Side-chain swaps in a minibinder against a DUF3887 domain protein

The target was the DUF3887 domain-containing protein from Actinocatenispora sera.

Target sequence: MTRHDRQETVDTGEHDPLTEVIAAHDALRAADRRLHRAVRAARSAGETWEVIGETLGITRQAAYQRFGRAGERSDTGLAPLPDAADRSVRILVDLTEGRWPAVVSRFSPRMAGAVDATRLAAVWAELTDSIGRYEGIGTTFVRRIGRHTVVDVAVRCEAGDATLRVAYDDGGAIAGLLVLPVAQT

Starting binder sequence: MKKILKKISLDKYDEDTGIYTFLQFQSVKKDGENLFELALAVFDGDLDEDLFKFVMKEKRKFLERIK

Predicted structure:
Amino acid sequence: MTRHDRQETVDTGEHDPLTEVIAAHDALRAADRRLHRAVRAARSAGETWEVIGETLGITRQAAYQRFGRAGERSDTGLAPLPDAADRSVRILVDLTEGRWPAVVSRFSPRMAGAVDATRLAAVWAELTDSIGRYEGIGTTFVRRIGRHTVVDVAVRCEAGDATLRVAYDDGGAIAGLLVLPVAQT
Amino acid sequence: MKKILKKISLDKYDEDTGIYTFLQFQSVKKDGENLFELALAVFDGDLDEDLFKFVMKEKRKFLERIK
């Protein structure tokens, strides 16, 4: 009953089997990680992308696109993104001021293709309806998660506190943008 | 008692590129408290395993909290 009270499920086309979707996705990702490890091992042993492609029944180009582009970048600089905290505070300000194109301009190309300024504005409006307007900012926390720099910004809103979490790829573009409820202690 | 106020979700996986798109917003009222999660992320399934795990862990925590 509750998931249909506001017609929100109909509008989104989403039903509450997300737990099973997540579990199935975890299994898929585990198999995919195993394949990537095997391909990396083959590359380290000197196998060509042509041979890897033949083994997988795909072209050399497809094998390189799936396994190679990111692998070649993984050996580059591991320093945290400079000024990541300041960048993330600017993202928050732009979001609160409705400067959607400015925020999207800092998305990675893949993220911008999935979430344009119109989509971002609509989703932010739903968030604002839930917890109210931005009232203030607290501390920031920066760390690395794999090859990403992840910044948490504490945010106070009219009806609740939140964490803005921004994930930056190696090139400094946004690959993830989350707003989370404050953890219970 | 739990009441779902809003739910927006689009998840997809492109098998040809290995790119996963995660776009979700959910807002729930539980025991007089508004609980919410917004997550917009795009993952390279090959290289971004740690980020994927990080985002999915937050989703699982949220789902547990709103039970």

Nothing here was measured in a lab: the structures were predicted, and each effect was judged by computation.

1. We began with two swaps in neighbouring binder strands, F to A at position 25 and L to K at position 38. Here's my read on the prediction: probably a large loss in affinity. The binder's F25 had rested against the target's E126 and L127, while L38 had touched the target's V123 and V179 and made a backbone hydrogen bond to V179. Afterwards, the binder could not be placed with any confidence. Removing a ring and putting a charge into this greasy patch could each have been costly. The starting binder remained the working design.

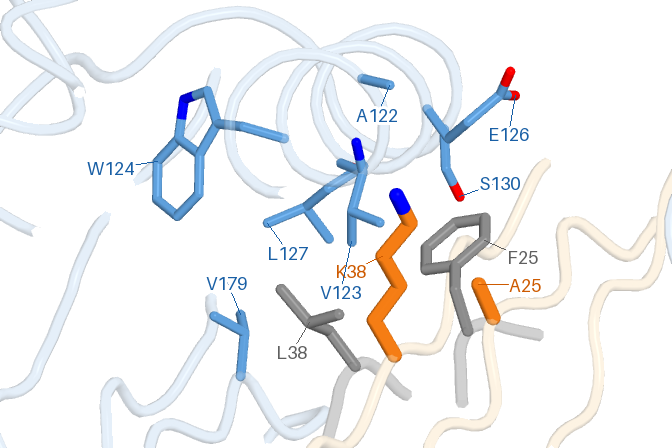
L38K and F25A laid onto the earlier pose near target V123, E126, L127 and V179, with old side chains gray, new ones orange and target residues blue. Here and below, any dashes link polar atoms that lie close in one sampled model; some don't hold up in repeat predictions, and the text doesn't count them.

2. Next came F to Y at position 25 and L to K at position 47. The predicted verdict was inconsequential, so we kept the working design. The pose shifted, and the binder's Y25 lay against the target's V123 and E126 instead of E126 and L127. In a binder loop, K47 only grazed the target's R147, which the leucine had leaned on. I inferred that keeping an aromatic ring at 25 preserved enough packing.

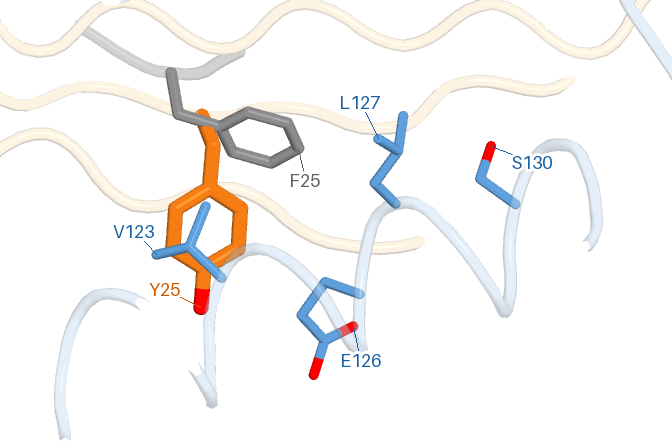
F25Y with target V123, E126, L127 and S130.

3. This design carried G to R at position 45, in a loop, and F to L at position 52, in the helix. Its predicted bond with the target was far weaker than the working design's, and we dropped it. Neither position touched the target consistently, before or after, so their contacts did not explain the result. The pose moved, and the binder's L51 lost the target's A167. Perhaps the loop needed glycine's flexibility, or the fold needed the ring.

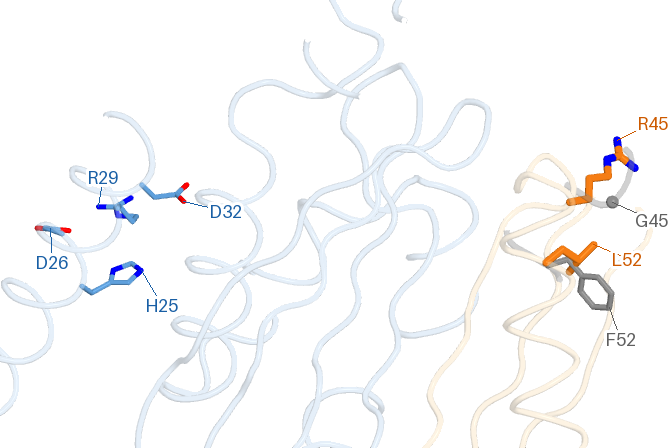
F52L and G45R with target H25, D26, R29 and D32.

4. Then we had E to F at position 37 and L to E at position 47. What they produced was tighter predicted binding, and this became the working design. The binder's strand residue 37 still lay on the target's L180, now offering a nonpolar ring to a nonpolar neighbour. Where L47 had simply rested on the target's R147, the binder's E47 formed salt bridges with target R147 and R43, plus a hydrogen bond involving the backbone to target Y64. The pose shifted, and the binder's L40 picked up the target's V123. Both swaps made chemical sense, and neither could claim the gain alone.

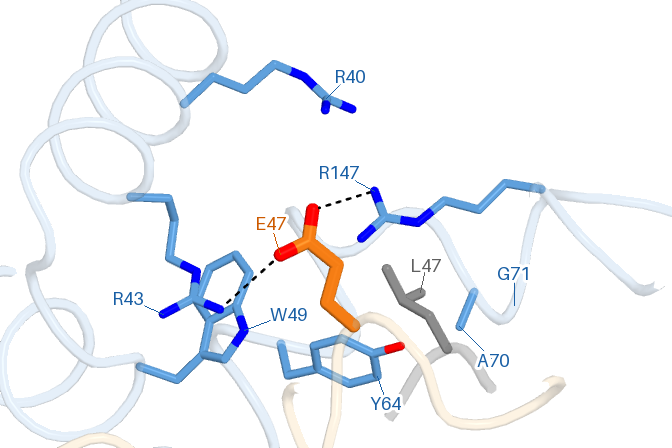
L47E with target R43, Y64 and R147.

5. On that background came D to T at position 48 and F to D at position 54. My read on this prediction: probably a gain in affinity, and the pair went into the working design. In the binder's loop, T48 kept the contact with the target's H148 but gave up the aspartate's salt bridge to target R147. On the helix, F54 had lain against the target's I145 and R165; D54 still touched I145 and now formed a salt bridge with R165. Elsewhere, the binder's L23, L40 and D50 gained contacts with the target's R119, L177 and I145 respectively, while L40 let go of V123. The new charge pair was a plausible contributor, though the threonine could have mattered too.

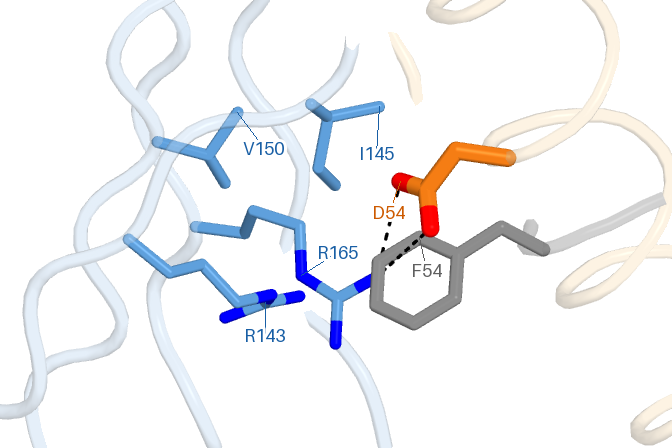
F54D with target R143, I145, V150 and R165.

6. We moved to Y to F at position 13, in a strand, and D to E at position 46, in a loop. The computed verdict was no real effect, and the working design stood. Neither position had a lasting contact with the target in either form. Losing a hydroxyl and lengthening an acid were modest changes, apparently easy to absorb away from the interface.

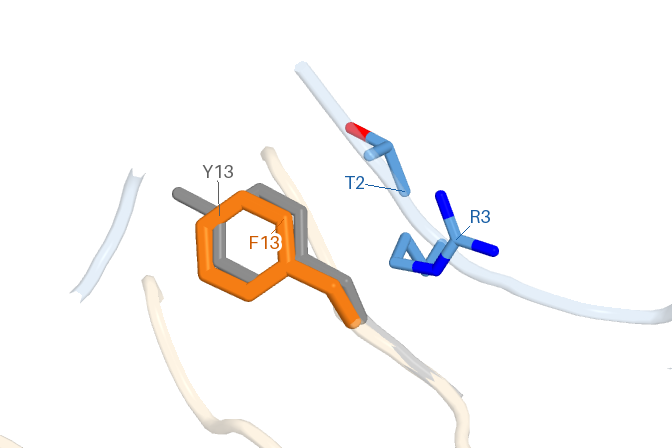
Y13F near target T2 and R3, with the old binder laid onto the new pose.

7. Two helix swaps followed, E to A at position 49 and K to Y at position 53. The modelled bond was about as strong as in the working design, which we retained. Position 49 stayed clear of the target. The binder's Y53 reached the target's H25 and D26, where the lysine had made no steady contact, and the binder's D50 gained a salt bridge with target R29. So new contacts could appear without improving the prediction.

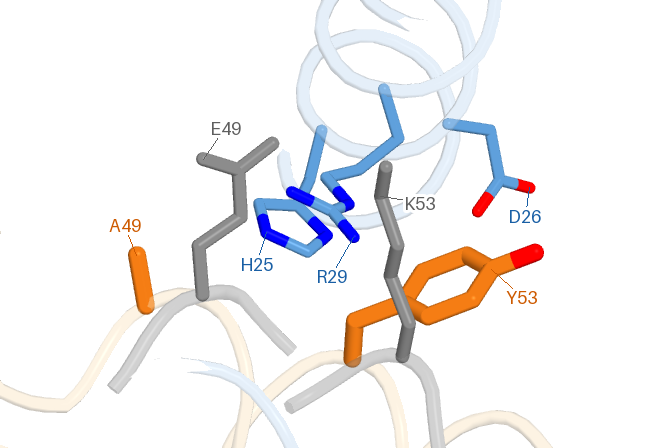
K53Y and E49A with target H25, D26 and R29.

8. Here the swaps were S to L at position 27 and T to S at position 48. They left predicted binding essentially unaltered, and we carried neither forward. The binder's strand residue 27 traded its hydrogen bond to the target's S130 for simple packing, while the binder's N34 took up a hydrogen bond to that serine, perhaps compensating. The smaller S48 hardly reached the target's H148. The binder's I8 and L40 also lost their packing on target E126 and L177, without an evident net cost.

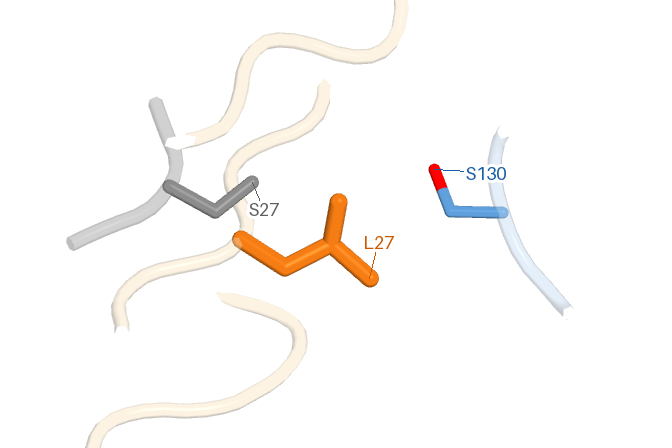
S27L with target S130.

9. Next were D to Y at position 44 and E to D at position 49. I read the prediction as a probable loss in affinity, so the working design stayed. The binder's loop residue D44 had formed a salt bridge with the target's R110; tyrosine still touched that arginine but had no charge to pair with it. The binder's D49 now brushed the target's H148, while T48 lost H148 and L40 lost its packing on target L177. I suspected the missing salt bridge, although aspartate also suits a helix less well than glutamate.

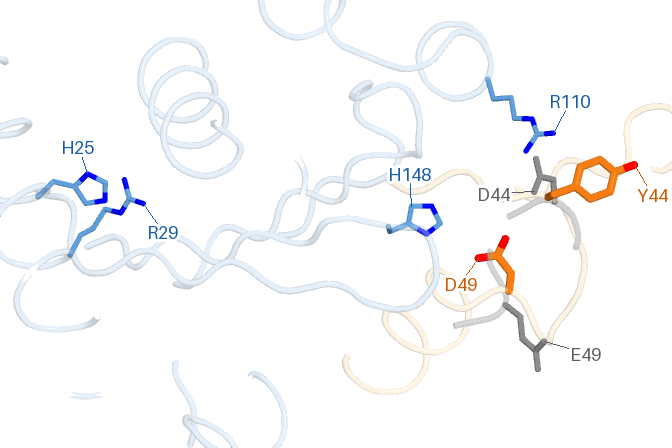
D44Y and E49D with target H25, R29, R110 and H148.

10. This design changed one binder strand twice, F to L at position 36 and L to K at position 40. The predicted verdict was severely detrimental, and we set it aside. The binder's F36 had nestled among the target's L127, I131, A162, V179, L180 and P181; leucine merely skimmed target S130 and I131. The binder's L40 had packed against the target's V115 and L177, with a backbone hydrogen bond to L177. In a different pose, K40 lay by target W124, E126 and L127, and its backbone bonded to V179 instead. A smaller anchor and a charge in a nonpolar site plausibly upset the strand pairing, though their shares could not be separated.

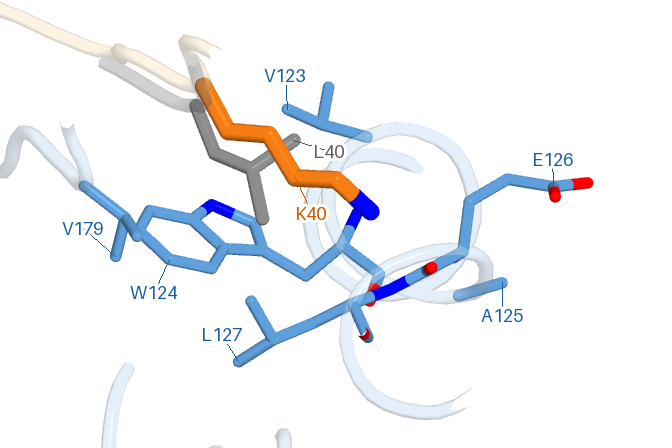
L40K near target V123, W124, E126, L127 and V179, with the old binder laid onto the new pose.

11. We then tried F to Y at position 22 and F to Q at position 37, both in strands. The bond was predicted to be weaker than in the working design, which we kept. Position 22 had no regular target contact with either ring. The binder's Q37 still touched the target's L180, but the pose shifted. A polar amide was probably a poorer partner for that leucine than phenylalanine, although the new hydroxyl at 22 might have disturbed the binder itself.

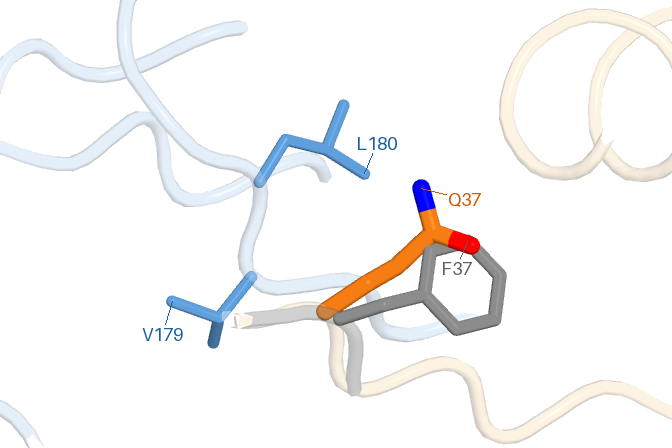
F37Q with target V179 and L180.

12. Two starting residues returned with F to E at position 37 and D to F at position 54. What that produced was weaker predicted binding, so the working design held. The binder's E37 remained on the target's L180. Its F54 packed against the target's I145, V150 and R165, but the salt bridge to R165 was gone. Together with designs 4, 5 and 11, this suggested a preference for a ring at 37 and an acid at 54, without isolating either.

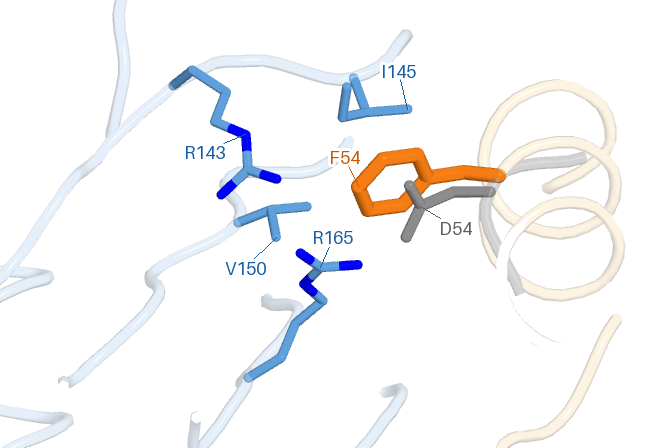
D54F near target R143, I145, V150 and R165, with the old binder laid onto the new pose.

13. Back on the helix, we had E to H at position 49 and V to L at position 55. My reading of the model: probably a loss in affinity, and neither swap was kept. Histidine at 49, like glutamate, made no steady contact. The binder's V55 had sat against the target's L178, yet the larger leucine scarcely touched it. Shape may have mattered more than size there, though an effect of the histidine remained possible.

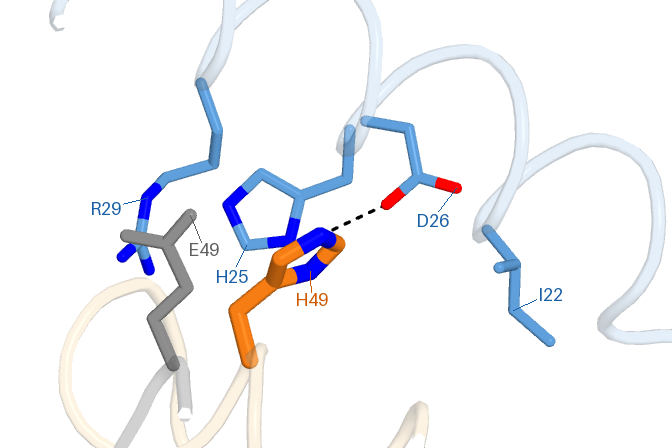
E49H with target I22, H25, D26 and R29.

14. Then came L to K at position 10, in a loop, and F to I at position 52. The computed effect was negligible, leaving the working design in place. The binder's L10 had rested on the target's R119, and K10 put a like charge beside it. Position 52 remained out of contact. The binder's I8, L23 and L40 lost some packing, while its F43, D44 and D46 gained the target's A175, R43 and W49 respectively, possibly balancing things. Losing the ring at 52 was tolerated here, which made the glycine swap more suspect in design 3.

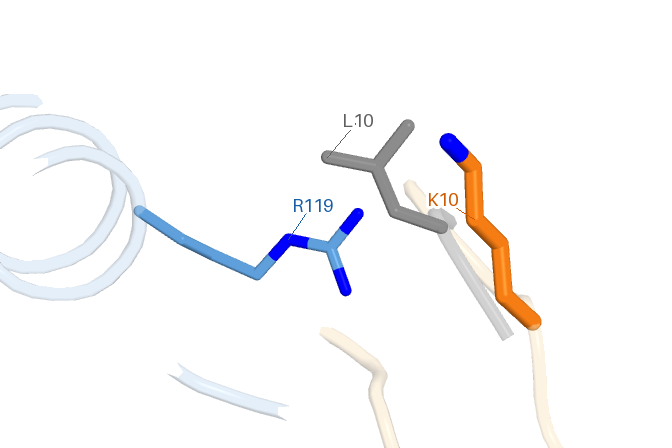
L10K with target R119.

15. This design paired S to H at position 27 with L to K at position 38. Its modelled bond was far weaker than the working design's, and we discarded it. The binder took a different pose, with H27 making no stable contact where serine had hydrogen-bonded to the target's S130. The binder's K38 lay against target S130 and I131, having left V123 and the backbone pairing with V179. Leucine at 27 had been tolerated, and both designs containing K38 fared very badly, so the lysine was my main suspect.

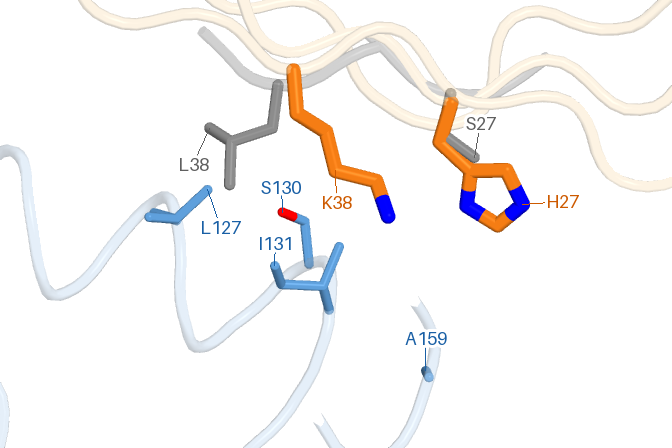
L38K and S27H near target L127, S130, I131 and A159, with the old binder laid onto the new pose.

The best design overall was design 5, carrying E to F at position 37, L to E at position 47, D to T at position 48 and F to D at position 54. It was predicted to bind far better than the starting binder, with a confidently modelled interface.

Final binder sequence: MKKILKKISLDKYDEDTGIYTFLQFQSVKKDGENLFFLALAVFDGDETEDLFKDVMKEKRKFLERIK

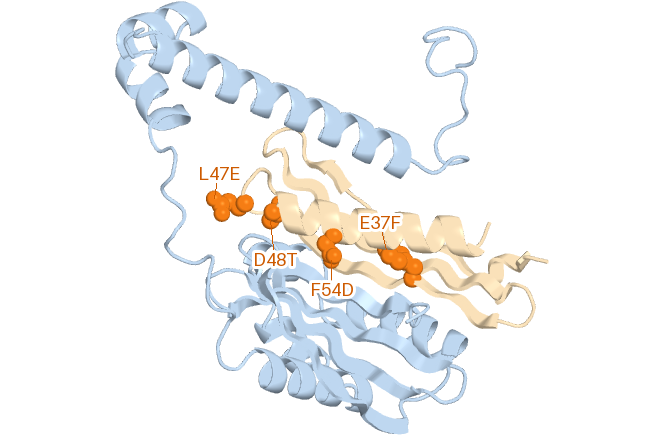
The whole final complex, with the target pale blue, the binder pale orange and side chains that differ from the start as orange spheres.

So what did this target want? The predictions favored a binder strand whose backbone paired, at positions 38, 40 and 42, with the target's V179, L177 and A175. They favored nonpolar side chains along it: phenylalanine at 36 in the pocket around target L127 and I131, phenylalanine at 37 over target L180, and leucines at 38 and 40. An aromatic ring at binder position 25 and valine at 55 supported that core.

Around it, the predictions favored acids facing arginines: binder D44 with target R110, E47 with R147, and D54 alongside the untested E58 with R165. They argued against lysine at binder positions 38 or 40, smaller side chains at 25 or 36, polar ones at 37, and arginine replacing G45. Because every swap came with a partner, these preferences remained inferences.